Biochemist: This site on the DUF1659 domain-containing protein from Oceanirhabdus sets a greasy helix face beside an exposed stretch of backbone, with lysines along both. How does an 89-residue minibinder cover the nonpolar surface while satisfying the polar groups?

The target is: MAVTNTRVDSDLIVTVKVGTKPSGADDLRNFKFAKLKIDATDEAVYAVGAKIASVLPYQLKAVQRVNDNMLISE

The starting binder is: SRRIRRLIRELYRLLRHLPPRLRRRQMKIVRALAELLEMAKAVLEPVTEEEAEAEAEEEDEEISIYAFLLKEGRRLRRRIRDLIRRYGQ

The two are predicted to dock like this:
Amino acid sequence: MAVTNTRVDSDLIVTVKVGTKPSGADDLRNFKFAKLKIDATDEAVYAVGAKIASVLPYQLKAVQRVNDNMLISE
Amino acid sequence: SRRIRRLIRELYRLLRHLPPRLRRRQMKIVRALAELLEMAKAVLEPVTEEEAEAEAEEEDEEISIYAFLLKEGRRLRRRIRDLIRRYGQ
């Protein structure tokens, strides 16, 4: 009996600063973009995230990649 | 992505009607959209034009990059048309 691991989803999260809270902390907004190719490189994904921020009037704060995996017992 | 390429071509065409300072400013954004479209092809699973259009009409923060491009491109088109009415040559 073998367990296989298949990556089934990959999402991009781009975080930008939209302002400053009264406390002085950054006011942040997340943009989540679904359906990255499973085999896209992290370098290419980061470049896309940075480009997305460049079309917005906000400062880029973070680029994240979130992957989901399916484990199947055969 | 045919619809997005057509929109980008229209944006470049509209820029010709702006005074040089405004044209340069808007050109940077249009170029960034065009570059994003090409970069997106390398990292995204395909989505249909209908799916992208439907997503662009929603205020959902979880969208495809293609829907983002349509939404931002159409917003920029409206802004450029407005600038042409006010400052156009």

Structural biologist: It lays helices against the nonpolar surface and hydrogen bonds to the exposed backbone, largely through a loop. Every structure and outcome here is a computed prediction, with no laboratory measurement behind it. Each mutant is compared with the parent, the best design so far.

Biochemist: Take F to Y at position 68, in the binder's fourth helix, where the ring rests against target F33, I52, V55 and L56. Is that bad news for binding?

Structural biologist: Yes, the prediction is bad news. Tyrosine keeps those contacts except V55. Its hydroxyl probably fits poorly in such nonpolar surroundings.

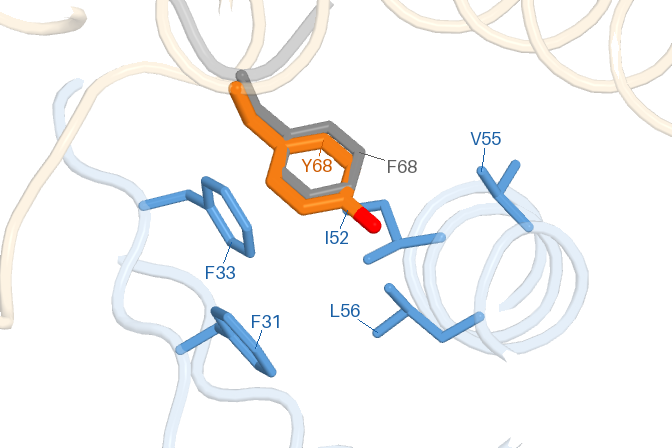
F to Y at binder position 68, with the old side chain gray, the new one orange and target F31, F33, I52, V55 and L56 blue. Each close-up shows one of several predicted models, with close polar atoms joined by dashes; the text follows the consensus of the predictions, so the two can differ.

Biochemist: Binder loop residue E45 makes a backbone hydrogen bond with target K35 and lies against K35 and K37. Does E to W at position 45 weaken or strengthen the association?

Structural biologist: Neither, as modelled. Tryptophan keeps the same contacts, which suggests that the backbone matters more here than the charge.

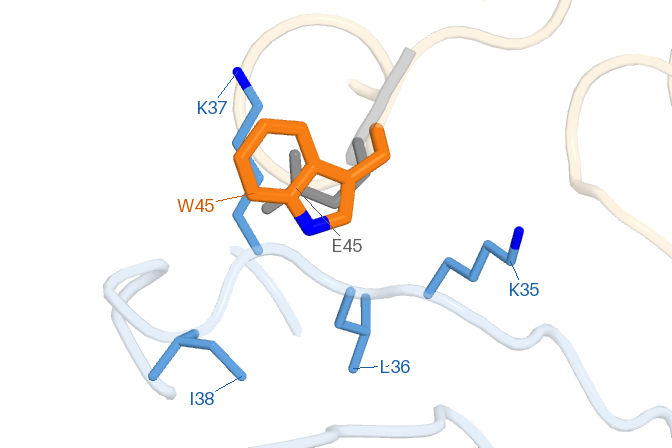
E to W at binder position 45, with target K35, L36, K37 and I38.

Biochemist: Back to the ring that meets target F33, I52, V55 and L56. Does F to I at position 68 reduce the binder's hold?

Structural biologist: No, the predicted hold is about the same. Isoleucine reaches only target F33, while binder E72 now meets target L56. A smaller nonpolar side chain seems adequate, but the parent keeps phenylalanine.

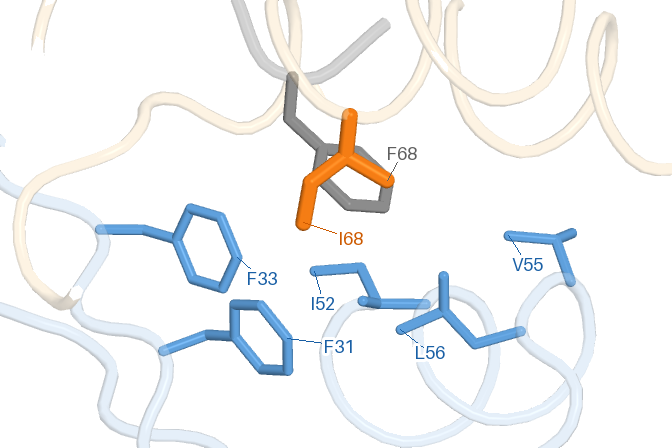
F to I at binder position 68, with target F31, F33, I52, V55 and L56.

Biochemist: In the parent, E72 on that helix only grazes target L56. What do you expect from E to R at position 72?

Structural biologist: Binding is likely comparable to the parent's. Arginine also just brushes L56, so the position is probably too peripheral for a charge reversal to register.

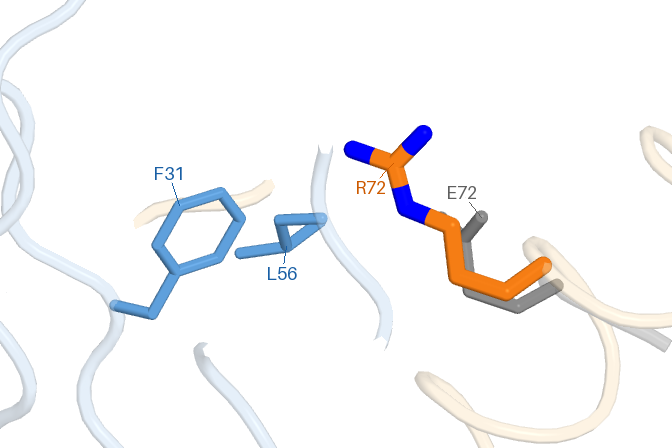
E to R at binder position 72, with target F31 and L56.

Biochemist: R21, in the binder's second helix, has no persistent contact with the target. Does R to K at position 21 make a weaker binder?

Structural biologist: No weaker, just equivalent in the prediction. Lysine keeps the positive charge and likewise finds no lasting partner on the target.

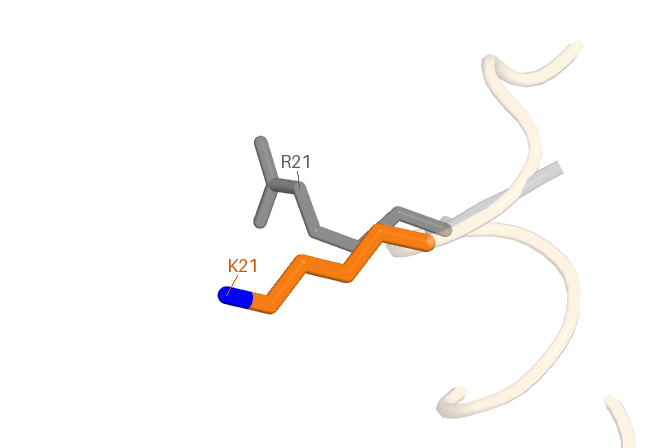
R to K at binder position 21, with no target residue close enough to draw.

Biochemist: Binder E61, in the loop, shares a backbone hydrogen bond with target K32. True or false: with E to M at position 61, mutant and parent bind about equally?

Structural biologist: True, as computed. Methionine only skims K32 and the hydrogen bond is gone, so that bond appears dispensable.

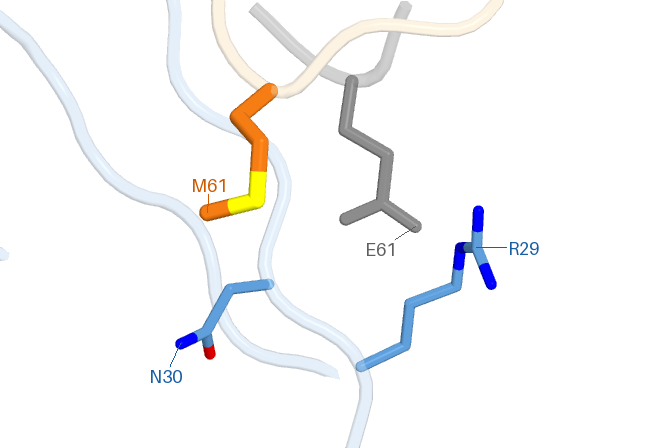
E to M at binder position 61, with target R29 and N30.

Biochemist: Binder L33, in the second helix, leans on target V55. Is L to V at position 33 bad news?

Structural biologist: Neither good nor bad for predicted binding. Valine still reaches V55, so the shorter side chain apparently does the same job.

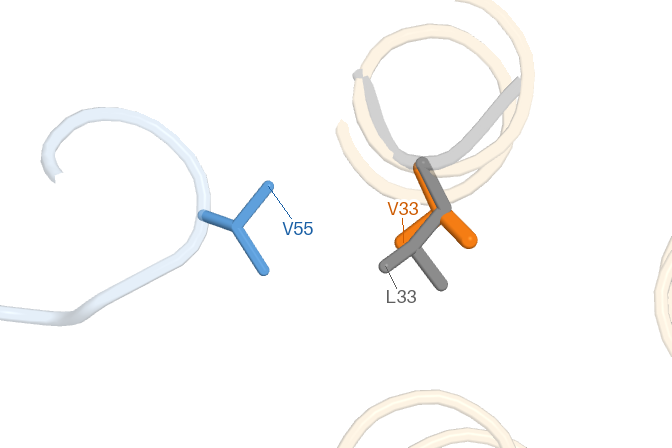
L to V at binder position 33, with target V55.

Biochemist: What about E to Y at position 61, replacing the glutamate whose backbone pairs with target K32? Is the association weaker or stronger?

Structural biologist: Neither is predicted. Tyrosine gives up that bond and settles against target R29 and F31, but the new contacts bring no evident net gain.

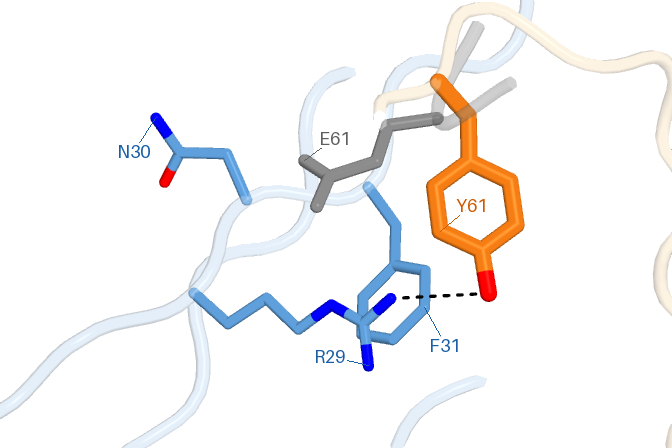
E to Y at binder position 61, with target R29, N30 and F31.

Biochemist: Starting again from that glutamate and its bond to target K32, does E to L at position 61 loosen the hold?

Structural biologist: No, the modelled hold is essentially unaffected. Leucine preserves the backbone bond, and trading the charge for a nonpolar side chain seems to matter little.

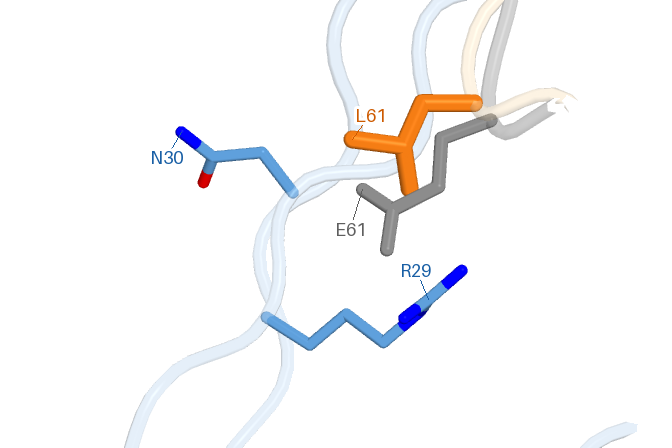
E to L at binder position 61, with target R29 and N30.

Biochemist: Give me the expected outcome of F to K at position 68, replacing the ring that sits among target F33, I52, V55 and L56.

Structural biologist: Binding is likely impaired. Lysine touches only target F33, and binder I63 loses its own contact with that residue. Isoleucine at 68 has equally limited reach without a penalty, so polarity is the likelier problem, as with tyrosine.

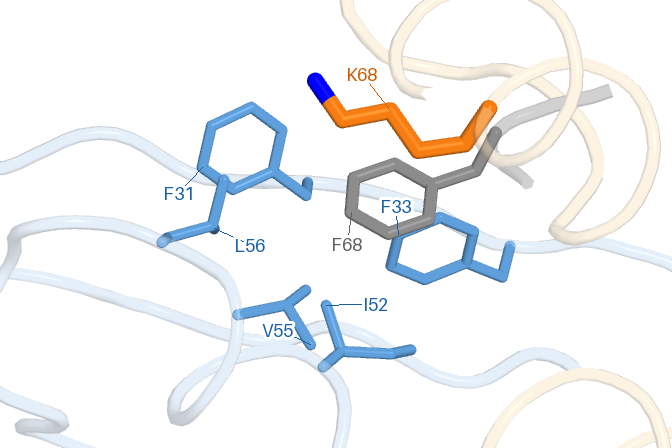
F to K at binder position 68, with target F31, F33, I52, V55 and L56.

Biochemist: Binder loop residue E62 lies against target K32 and near the like charge of target D11. Does E to V at position 62 give a weaker binder?

Structural biologist: No, an equivalent one by prediction. Valine keeps the K32 contact and removes the charge near D11. Any repulsion there is probably mild, perhaps screened by water.

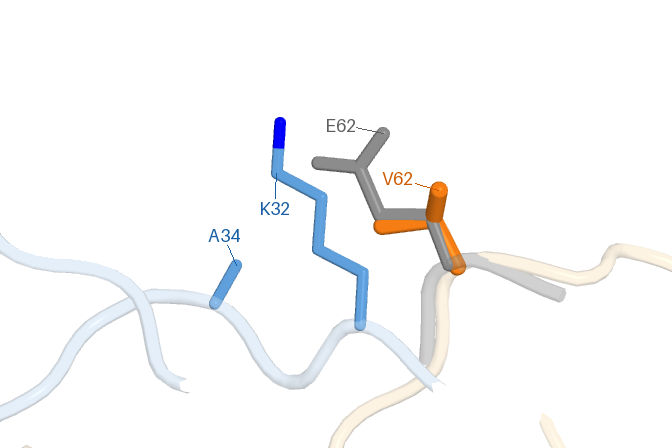
E to V at binder position 62, with target K32 and A34.

Biochemist: The binder's L36, in the second helix, presses against target K51 and I52. Suppose I claim that L to E at position 36 leaves binding about equal.

Structural biologist: False: predicted binding is far worse. The mutant cannot be placed on the target with confidence, so there are no new contacts to read. Presumably burying a carboxylate beside I52 costs more than the nearby lysine can repay.

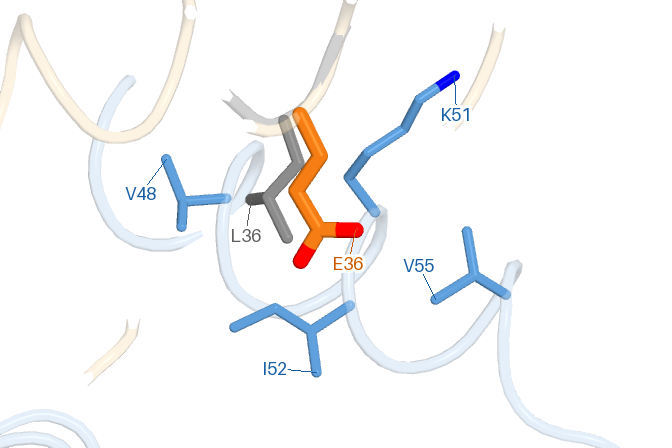
L to E at binder position 36, with target V48, K51, I52 and V55.

Biochemist: E to G at position 61 removes the side chain from the residue whose backbone pairs with target K32. Is that bad news?

Structural biologist: No, it is very good news: predicted binding is far better, and this mutant becomes the parent. Glycine keeps the backbone bond. Binder F68 gains target F31, and binder E72 gains target L56. Binder E62 is no longer close to target D11, though binder K71 approaches the like charge of target R29.

Methionine, tyrosine and leucine also remove the charge at 61 without benefit. I therefore infer that glycine's backbone freedom lets the loop and the following helix settle better.

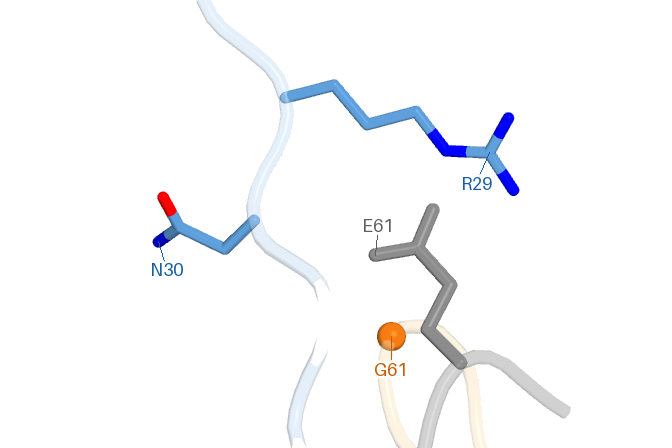
E to G at binder position 61, with target R29 and N30.

Biochemist: In this parent, loop residue L44 rests on the target's L36. Does L to G at position 44 weaken or strengthen the association?

Structural biologist: It is predicted to weaken it. Glycine makes only glancing contact with target K35, L36 and K37. Binder E62 gains a salt bridge to target K32 but is near D11 again, and binder I63 gains a backbone bond with target A34. Meanwhile binder G61, I65 and F68 lose their links to target K32, I52 and F31, respectively. This part of the loop may need a side chain to support it.

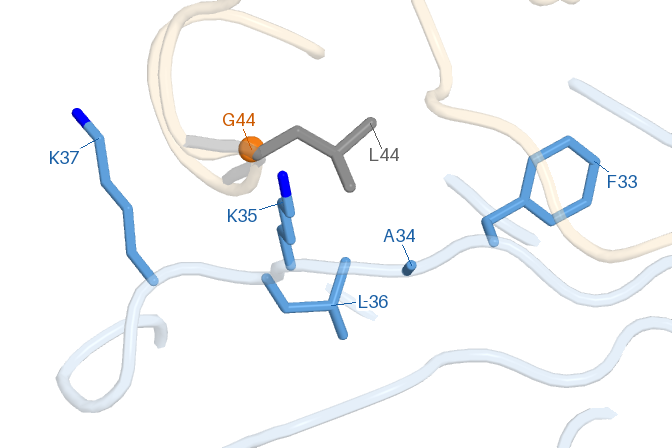
L to G at binder position 44, with target F33, A34, K35, L36 and K37.

Biochemist: So the parent keeps that leucine against target L36. Does L to Q at position 44 reduce the hold?

Structural biologist: No, the predicted hold becomes firmer, and this mutant is the new parent, with G61 retained. Glutamine hydrogen bonds to the backbone of target A34 and K35, and binder E62 now touches A34.

Much else resembles glycine at 44: binder I63 bonds to target A34, binder E62 nears target D11, and the same links from binder G61, I65 and F68 disappear. Since those shifts accompany both outcomes, the likely advantage is the amide satisfying exposed target backbone.

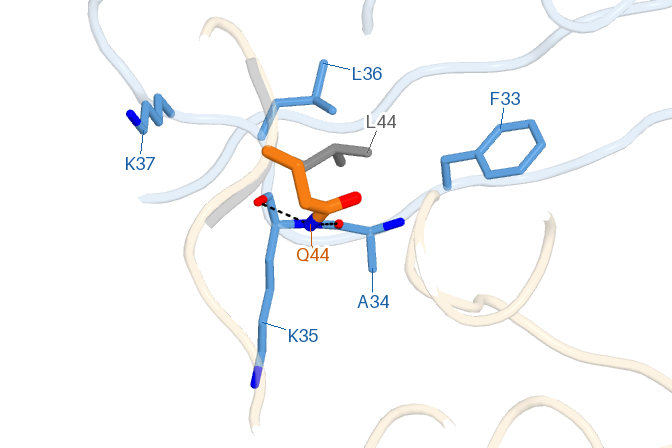
L to Q at binder position 44, with target F33, A34, K35, L36 and K37.

Biochemist: Binder I65, in the fourth helix, now contacts target F33. What is the expected outcome of I to K at position 65?

Structural biologist: Binding is likely to be severely impaired, so the parent stands. Lysine still touches F33, and binder F68 regains target F31. However, binder L33 loses target V55, binder V43 loses target V45, and binder K41 loses its backbone hydrogen bond to target K37. A charge at this nonpolar spot probably disturbs how the second helix sits as well.

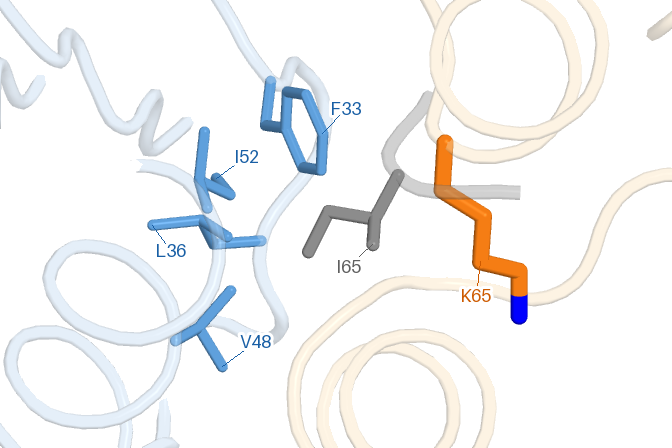
I to K at binder position 65, with target F33, L36, V48 and I52.

Biochemist: Which design comes out best overall?

Structural biologist: The one carrying two mutations, E to G at position 61 and L to Q at position 44. Its interface is modelled with confidence, and its predicted binding is far better than the starting binder's.

Its sequence is: SRRIRRLIRELYRLLRHLPPRLRRRQMKIVRALAELLEMAKAVQEPVTEEEAEAEAEEEDGEISIYAFLLKEGRRLRRRIRDLIRRYGQ

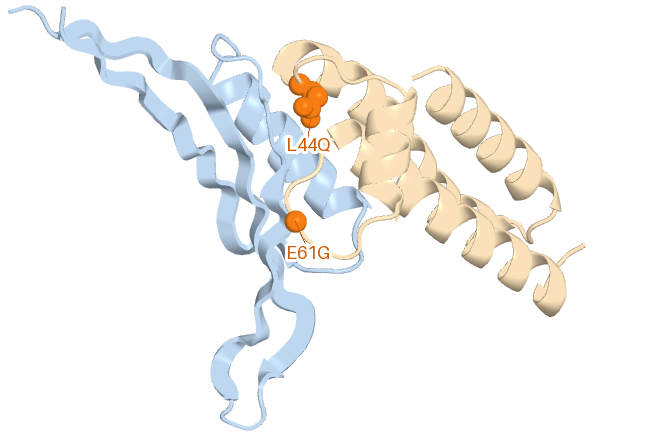
The final complex, with the target pale blue, the binder pale orange and the side chains that differ from the start as orange spheres.

Biochemist: What does this target want from a binder, then?

Structural biologist: The predictions favor nonpolar cover for target F33 and the helix face around V48, I52 and V55. Binder L33, L36, M39, V43, I63, I65 and F68 supply it, with binder E35 forming a salt bridge to target K51. Smaller nonpolar residues, valine at 33 or isoleucine at 68, are tolerated. The roles of binder E35, M39, V43 and I63 rest on modelled contacts alone.

They also favor pairing with the target backbone from K32 to K37, through the backbone of binder V43, E45 and I63. Glutamine at binder position 44 adds hydrogen bonds there, and glycine at 61 probably gives the loop useful freedom. The side-chain swaps at binder positions 21, 45, 62 and 72 make little difference. The predictions argue against glutamate at 36, lysine at 65 or 68, a hydroxyl on the ring at 68, and removing the side chain at 44.